Engineer: A phenylalanine sits on a loop between helices in our target, a DUF6247 family protein from Mycobacteriaceae. The binder is an antibody Fv.

Target: MPEDALLPRNGPAIRAALAKAAPDELPEFEAEFRIALAETDNNFDLARMNRVLDRWLGRLHLRLKPPTES

Starting design: VH: EVQLQQSGPELVKPGASVKMSCKASGYTFTNYAIHWVKQKPGQGLEWIGYINTDSGDTKYNEKFKGKATLTSDKSSSTAYMELSSLASEDSAVYYCARLDNLRGFAYWGQGTLVTVSA VL: NIMMTQSPSSLAVSAGEKVTMSCKSSQSILQSQINENLLAWYQQKPGQSPKLLIYWASNRDSGVPDRFTGSGSGTDFTLTISSVQAEDLAVYYCHQFYSDMTFGGGTKLEIK

Predicted structure:
């Protein structure tokens, strides 16, 4: 299985990856995820949730695939 | 504790309009939309629409466009629904309801009974 | 718009029996960002407002007894009451809130 396969873009997948790779960051992720859920109730708009998911996917990519030396 | 308190029952004539209220307490009113649901006697539940309590923006079930008008007042934490051109099929209990972080309608008002009678 | 079909429309059982009722959506109601089906079950007792029982297809709301179990995914969902009690006399509704919010027609549960 390729190590650089795309992580599914959803909260549970990011949670599982953080629990394995960086458990100390999990509380921060959960707080942001919860706030984004609460804000969706008023506008039925996932824009904030999508930003949370993209930010944390980016952080996980950097942690799981360290930069190559150039 | 989150509460939604609705206005009392209405007896109205065909062709008239009625405006009912849903007063919210126990939470920040502008953080959550208010949804409205119709239930005819002995029948199921039918979603009417919602109002964004911060912006005032609304979305309606297509079936209720032109029938229902949703408004809200931030200063009194109250949402309103006006039903126009009332007919016998508009006789129902009307509920207001609120989501709980995309977990369905966790909070419901007690319902407002509207009876349309000649 | 997403149609929600419940079955059976009514049933009667004795206290202590197991009850299963079905809810089918005409299309997927999965919210990909949270990987949850946006499906709820409500209990409505005579003369009362609906009460949330189950959210995201399988999560019990606070204070809901363990005998109520939601299951299913995709388009097929089930509410099970493992040992029916007299106070479970109600109509049960499923509800999708993925798009334009739709309720199923309800399943009326009577206790013999």
């Amino acid at each position: 299985m390729p190590e650089d396969a795309l992580l599914p873009r959803n909260g549970p997948a990011i949670r599982a990856a953080l629990a394995k790779a960086a458990p100390d960051e999990l509380p921060e992720f959960e707080a942001e995820f919860r706030i984004a859920l609460a804000e969706t109730d008023n506008n039925f708009d996932l824009a904030r949730m999508n930003r949370v998911l993209d930010r944390w996917l980016g952080r996980l990519h950097l942690r799981l695939k360290p930069p190559t030396e150039s | 504790e989150v509460q939604l308190q609705q206005s009392g029952p209405e007896l109205v004539k065909p062709g008239a309009s009625v405006k009912m209220s849903c007063k919210a307490s126990g939470y920040t009113f502008t953080n959550y939309a208010i949804h409205w649901v119709k239930q005819k006697p002995g029948q199921g539940l039918e979603w009417i629409g919602y109002i964004n309590t911060d912006s005032g923006d609304t979305k309606y079930n297509e079936k209720f466009k032109g029938k229902a008008t949703l408004t809200s007042d931030k200063s009194s934490s109250t949402a309103y629904m006006e039903l126009s051109s009332l007919a016998s099929e508009d006789s129902a209990v009307y509920y207001c309801a609120r989501l709980d972080n995309l977990r369905g309608f966790a909070y419901w008002g007690q319902g407002t009974l509207v009876t349309v009678s000649a | 718009n997403i149609m929600m079909t419940q079955s059976p429309s009514s049933l009667a059982v004795s206290a202590g029996e197991k009850v299963t009722m079905s809810c089918k959506s005409s299309q997927s109601i999965l919210q990909s960002q949270i990987n949850e089906n946006l499906l709820a079950w409500y209990q409505q007792k005579p003369g009362q407002s609906p009460k949330l029982l189950i959210y995201w297809a399988s999560n019990r709301d606070s204070g809901v007894p363990d005998r109520f179990t939601g299951s299913g995914s995709g388009t097929d969902f089930t509410l099970t009451i493992s040992s029916v009690q007299a106070e479970d006399l109600a109509v049960y509704y499923c509800h999708q809130f993925y798009s334009d919010m739709t309720f199923g027609g309800g399943t009326k549960l009577e206790i013999k």

Analyst: That is Phe44, near the target's Asp41 and Asn42. All structures and outcomes here are computed, and none is measured. Numbering is sequential along each chain. Binder residues are marked HC (heavy chain) or LC (light chain), and unmarked residues are the target's.

Engineer: Each step builds on the best design so far. HC Asn31 grazes Ala38 and Asn42. LC Gln33, in CDR-L1, hydrogen-bonds to Asn50, pairs backbones with Gly11 and rests on Met49 and Leu53. Would HC Asn31Ser with LC Gln33Tyr tighten or loosen the grip?

Analyst: Loosen it, in the prediction. The serine still only grazes, while the tyrosine keeps the old contacts and adds Leu46. Those contacts don't explain the drop.

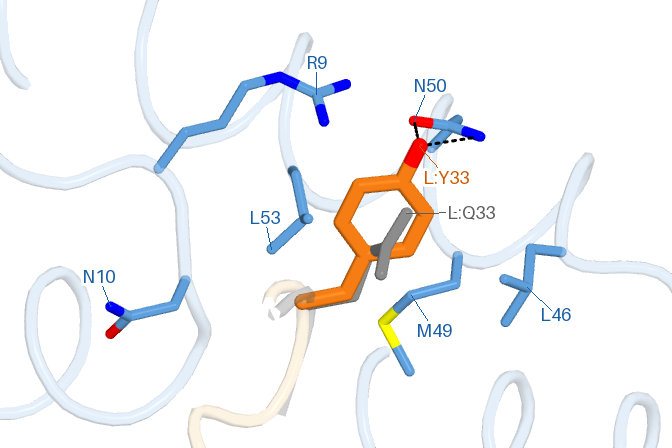
LC Gln33Tyr near Leu46, Met49, Asn50 and Leu53, with the old side chain gray, the new one orange and target residues blue. In every panel, a dashed line is a polar contact in that particular model; the text counts only contacts that most of the models share.

Engineer: HC Thr30's backbone bonds to Asn42, and HC Leu99 in CDR-H3 lies against Asp41 and Phe44. Gain, loss or no change from HC Thr30Arg with HC Leu99Glu?

Analyst: A large predicted loss, with no reliable pose. A carboxylate beside Asp41 and an aromatic ring is plausibly unwelcome, though either mutation could be responsible.

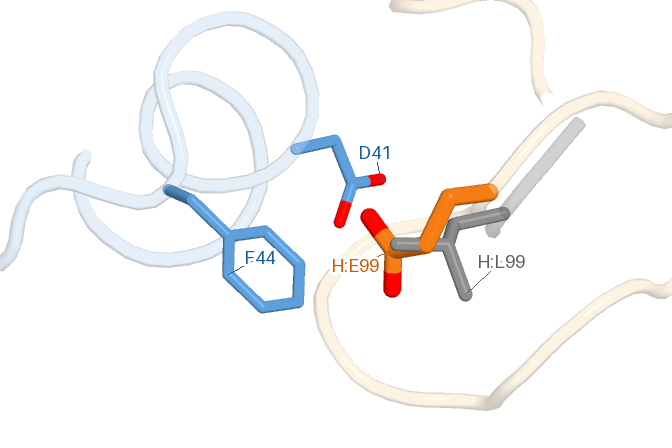
HC Leu99Glu, laid onto the earlier design's pose, with Asp41 and Phe44.

Engineer: At that same threonine and glutamine, is HC Thr30Ser with LC Gln33His better, worse or a tie?

Analyst: A predicted tie. Serine keeps the backbone bond, and histidine preserves glutamine's contacts while reaching Leu46. LC Asn35 slips off Pro12.

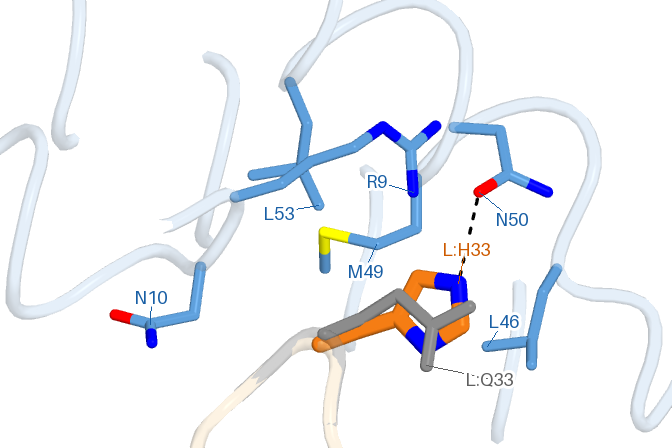
LC Gln33His with Leu46, Met49, Asn50 and Leu53.

Engineer: HC Asn101 touches Ala38 and bonds to Asp41 through its backbone. LC Ile34 meets Phe33 and Leu37. Does HC Asn101Ser with LC Ile34Leu weaken the hold?

Analyst: No, the modelled hold is about the same. Serine shifts to Leu37 and keeps the backbone bond, while leucine covers the same hydrophobic pair.

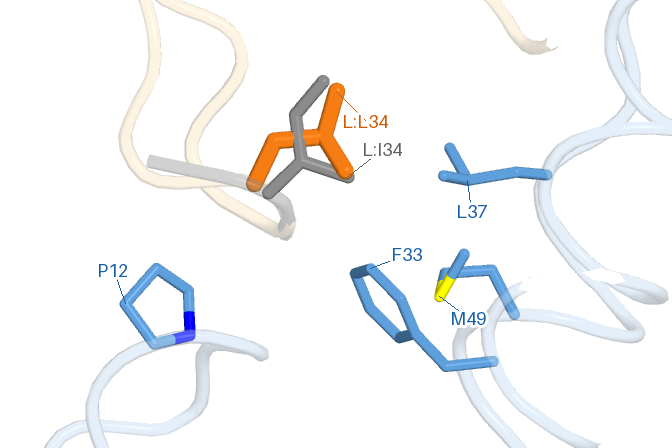
LC Ile34Leu with Phe33 and Leu37.

Engineer: LC Asn35 lies against Asn10 and Pro12. Does LC Asn35Thr reduce binding?

Analyst: Yes, predicted binding falls sharply, and no dependable pose emerges. Threonine's branching near the backbone may distort CDR-L1.

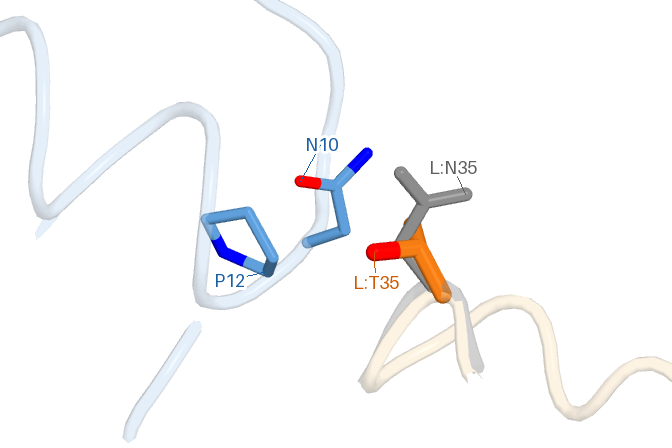
LC Asn35Thr with Asn10 and Pro12.

Engineer: HC Tyr32 in CDR-H1 leans on Asp41, and LC Phe97 brushes Phe44. Would HC Tyr32Trp with LC Phe97Ile make the grip tighter or looser?

Analyst: Looser, as computed. Tryptophan adds a hydrogen bond to Asp41, isoleucine still brushes Phe44, and HC Asn101 moves from Ala38 to Leu37. The larger ring may crowd this spot, but neither mutation is isolated.

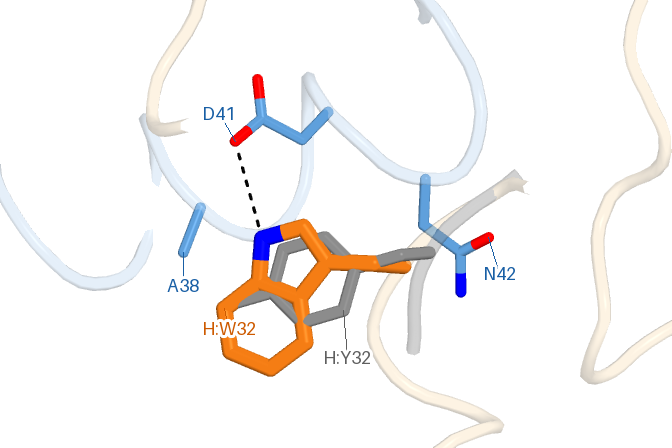
HC Tyr32Trp with Ala38, Asp41 and Asn42.

Engineer: HC Asp54 in CDR-H2 just reaches Asn42, and LC Gln33 still bonds to Asn50. Gain or loss from HC Asp54Arg with LC Gln33Leu?

Analyst: A predicted gain, and both carry forward. Leucine gives up Asn50 but keeps Gly11 and nestles against Leu46, Met49 and Leu53, a patch that probably suits aliphatic side chains. Arginine remains peripheral, though it could complement the nearby acidic residues, so the credit is unresolved.

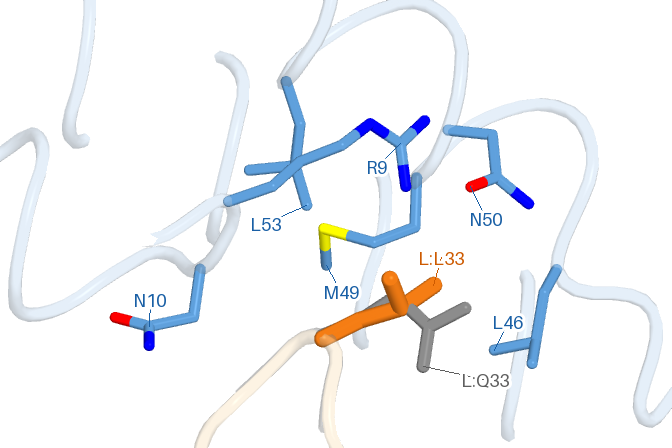
LC Gln33Leu with Leu46, Met49, Asn50 and Leu53.

Engineer: HC Ala33 touches Asn42 and bonds to it through the backbone. LC Ile34 now meets only Phe33. How would you tag HC Ala33Pro with LC Ile34Tyr?

Analyst: Far worse in the prediction, with no trustworthy pose. Proline has no backbone NH to donate, and tyrosine may be too bulky. Either could suffice.

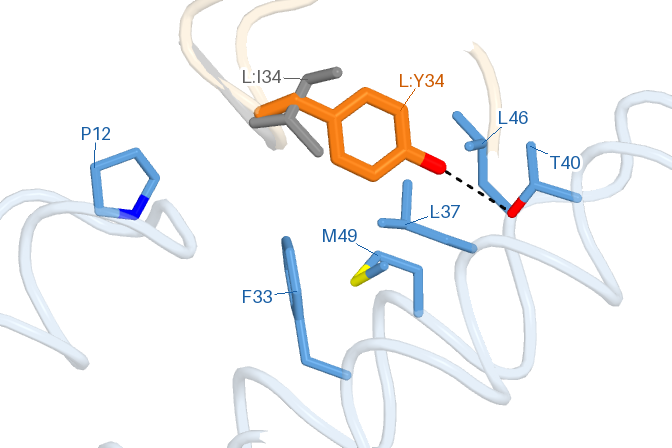
LC Ile34Tyr with Pro12, Phe33 and Leu37.

Engineer: HC Tyr32 still leans on Asp41. Does HC Tyr32Arg reduce the hold?

Analyst: No, the predicted hold becomes firmer, making this the best design so far. Arginine forms a salt bridge with Asp41 and also touches Ala38. Charge pairing likely supplies what tryptophan's neutral hydrogen bond could not.

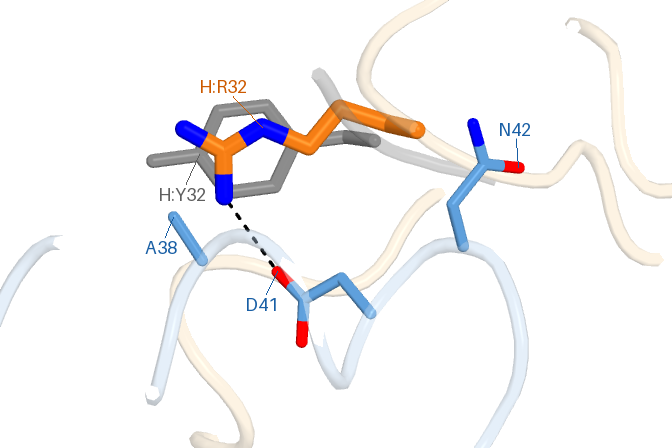
HC Tyr32Arg with Ala38, Asp41 and Asn42.

Engineer: HC His35 sits against Phe44. Does HC His35Leu lower binding?

Analyst: Yes, in the model. Leucine makes no lasting target contact, and HC Arg32 and HC Asn101 both leave Ala38. Histidine's flat ring probably fits Phe44 in a way that hydrophobicity alone cannot replace.

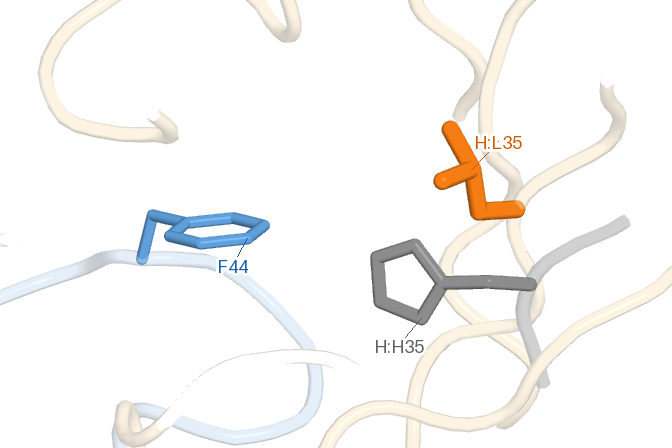
HC His35Leu with Phe44.

Engineer: LC Met101 in CDR-L3 also touches Phe44. Would LC Met101Leu tighten or loosen things?

Analyst: Neither, the prediction suggests. Leucine keeps that contact, so a similarly sized hydrophobic side chain seems sufficient.

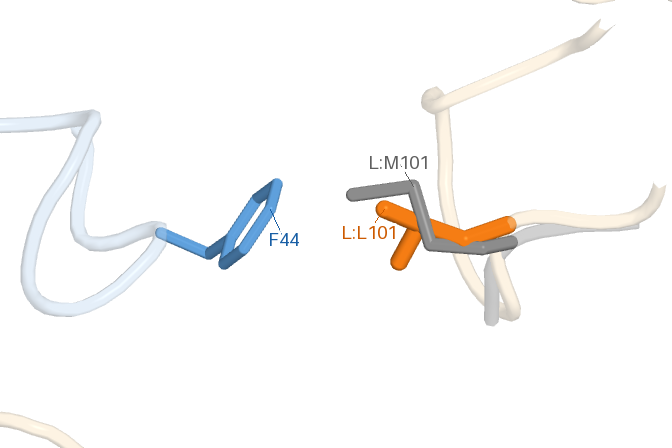
LC Met101Leu with Phe44.

Engineer: LC Leu33 covers Leu46, Met49 and Leu53. Gain, loss or no change from LC Leu33Tyr?

Analyst: A computed loss, even though tyrosine keeps those contacts and restores the Asn50 hydrogen bond. This echoes the earlier tyrosine variant and suggests that a compact nonpolar fit matters more than that bond.

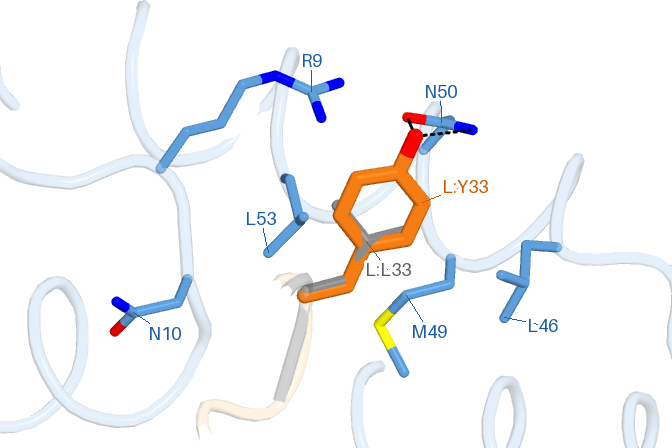
LC Leu33Tyr with Leu46, Met49, Asn50 and Leu53.

Engineer: HC Tyr50 rests on Phe44, which LC Phe97 only skims. Better, worse or a tie for HC Tyr50Phe with LC Phe97Gly?

Analyst: A tie, as modelled. The ring at HC position 50 stays on Phe44, while glycine loses touch with the target. Both the hydroxyl and the LC ring appear dispensable.

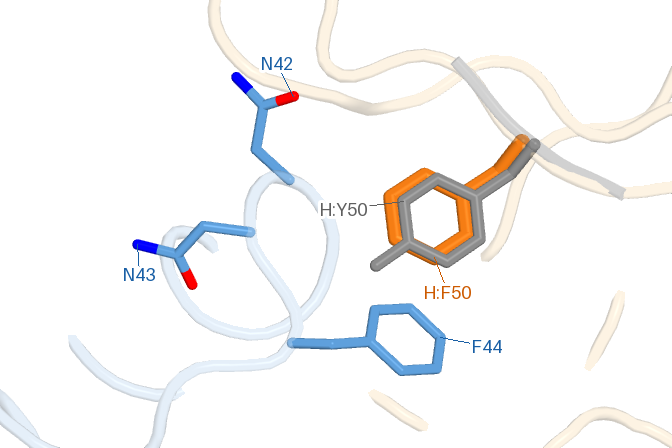
HC Tyr50Phe with Asn42, Asn43 and Phe44.

Engineer: HC Asn52 bonds to the backbone of Asn42, and HC Thr53 bonds to that residue through its own backbone. Does HC Asn52Ile with HC Thr53Ile weaken the hold?

Analyst: No, the predicted hold barely changes. Both bonds go, as does HC Thr30's, but HC Ile52 settles against Asn42 and Asn43. That packing may compensate.

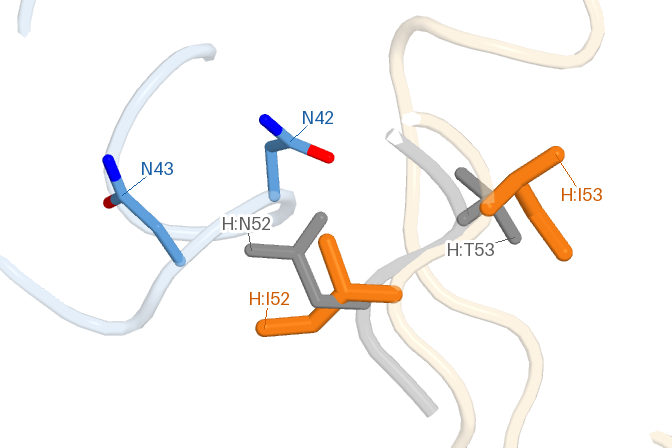
HC Asn52Ile and HC Thr53Ile with Asn42 and Asn43.

Engineer: HC Asn31 grazes Ala38 and Asn42, while HC Asn101 touches Ala38 and keeps its backbone bond to Asp41. Does HC Asn31Ser with HC Asn101Tyr reduce binding?

Analyst: No, it increases predicted binding, and both carry forward. Tyrosine retains the bond and spreads along the helix over Arg34, Leu37 and Ala38, although HC Arg103 now sits near the like-charged Arg34. Serine stays marginal, so the ring's coverage is the likelier cause, though it isn't isolated.

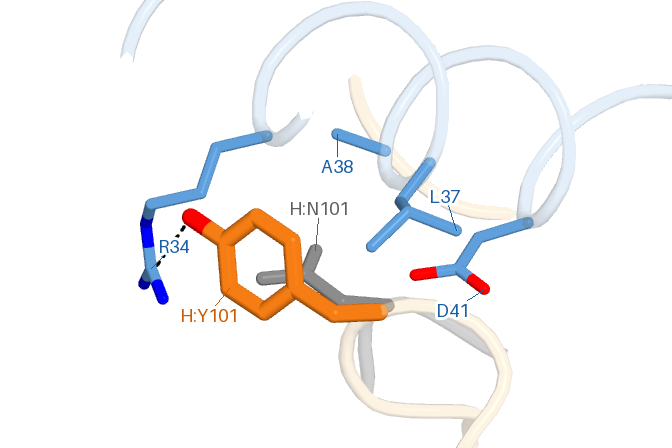
HC Asn101Tyr with Arg34, Leu37, Ala38 and Asp41.

Engineer: HC Arg32 touches Ala38 and forms a salt bridge with Asp41. Would HC Arg32Ile tighten or loosen the grip?

Analyst: Loosen it, by prediction. Isoleucine still touches Asp41 but loses the salt bridge and Ala38, supporting the idea that this position wants a long, positive side chain.

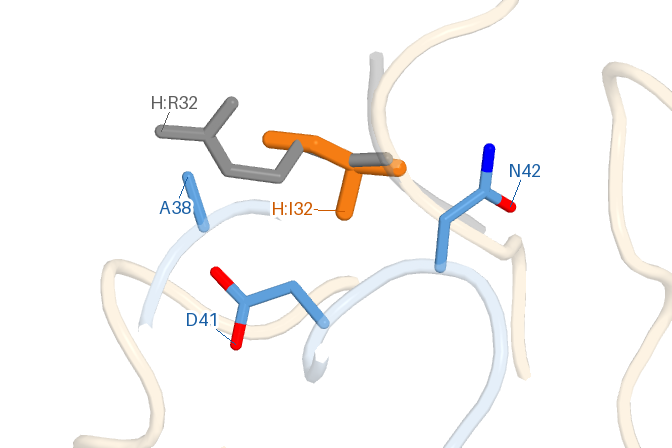
HC Arg32Ile with Ala38, Asp41 and Asn42.

Engineer: HC Ser31 skims Ala38 and Asn42, and LC Leu33 sits on its hydrophobic patch. Gain or loss from HC Ser31Ile with LC Leu33Arg?

Analyst: A large computed loss. Arginine keeps the patch and bonds to Asn50, but comes close to the target's Arg9, and LC Asn35 leaves Asn10. Repulsion is a plausible cause, though the isoleucine, still marginal, cannot be cleared.

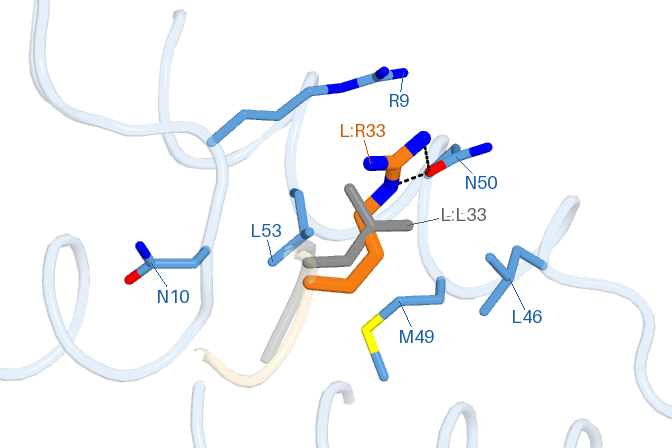
LC Leu33Arg with Arg9, Leu46, Met49, Asn50 and Leu53.

Engineer: HC Tyr101 spans Arg34, Leu37 and Ala38, with its backbone bonded to Asp41. Which tag fits HC Tyr101Pro?

Analyst: Far worse, as predicted. Proline keeps only Leu37, and HC Arg32 loses Ala38 and Asp41, salt bridge included. Asparagine, serine and tyrosine all make the backbone bond, so proline's missing NH probably unsettles the whole arrangement.

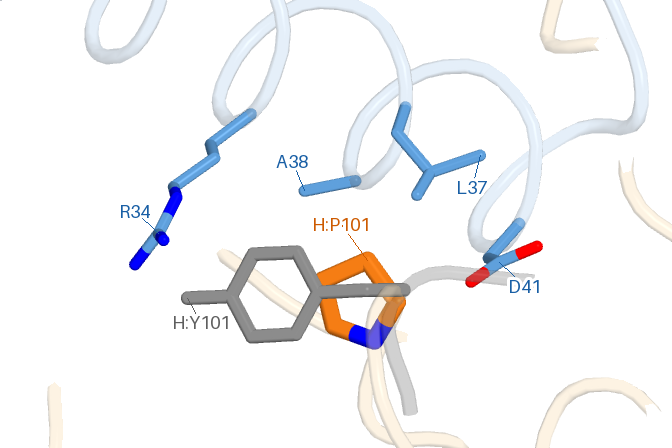
HC Tyr101Pro with Arg34, Leu37, Ala38 and Asp41.

Engineer: Which design is best overall?

Analyst: The one with HC Asn31Ser, HC Tyr32Arg, HC Asp54Arg, HC Asn101Tyr and LC Gln33Leu. It is predicted to bind far better than the start, with a confidently modelled interface.

Final design: VH: EVQLQQSGPELVKPGASVKMSCKASGYTFTSRAIHWVKQKPGQGLEWIGYINTRSGDTKYNEKFKGKATLTSDKSSSTAYMELSSLASEDSAVYYCARLDYLRGFAYWGQGTLVTVSA VL: NIMMTQSPSSLAVSAGEKVTMSCKSSQSILQSLINENLLAWYQQKPGQSPKLLIYWASNRDSGVPDRFTGSGSGTDFTLTISSVQAEDLAVYYCHQFYSDMTFGGGTKLEIK

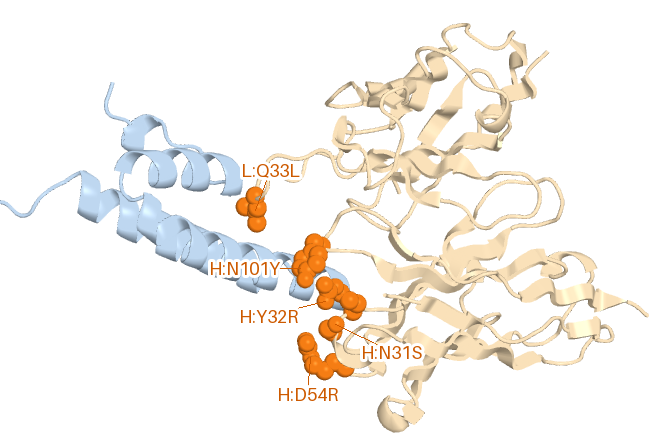
The whole final complex, with the target pale blue, the binder pale orange and side chains that differ from the start as orange spheres.

Engineer: So what does this target want from a binder?

Analyst: At Asp41, the predictions favor arginine at HC position 32 and backbone hydrogen bonds from HC positions 101 and 102. They favor tyrosine at HC position 101 along the neighboring helix, and keeping HC Ala33 against Asn42. Around Phe44, they favor HC His35, an aromatic ring at HC position 50, and hydrophobic side chains at HC position 99 and LC position 101. In CDR-L1, they favor leucine at LC position 33 on Leu46, Met49 and Leu53, isoleucine or leucine at LC position 34, and keeping LC Asn35.

They disfavor proline at HC position 101, tyrosine at LC position 33 and threonine at LC position 35. With less certainty, because these come from paired mutations, they also argue against an acid at HC position 99, a positive charge near Arg9, proline at HC position 33, and bulkier rings at HC position 32 or LC position 34.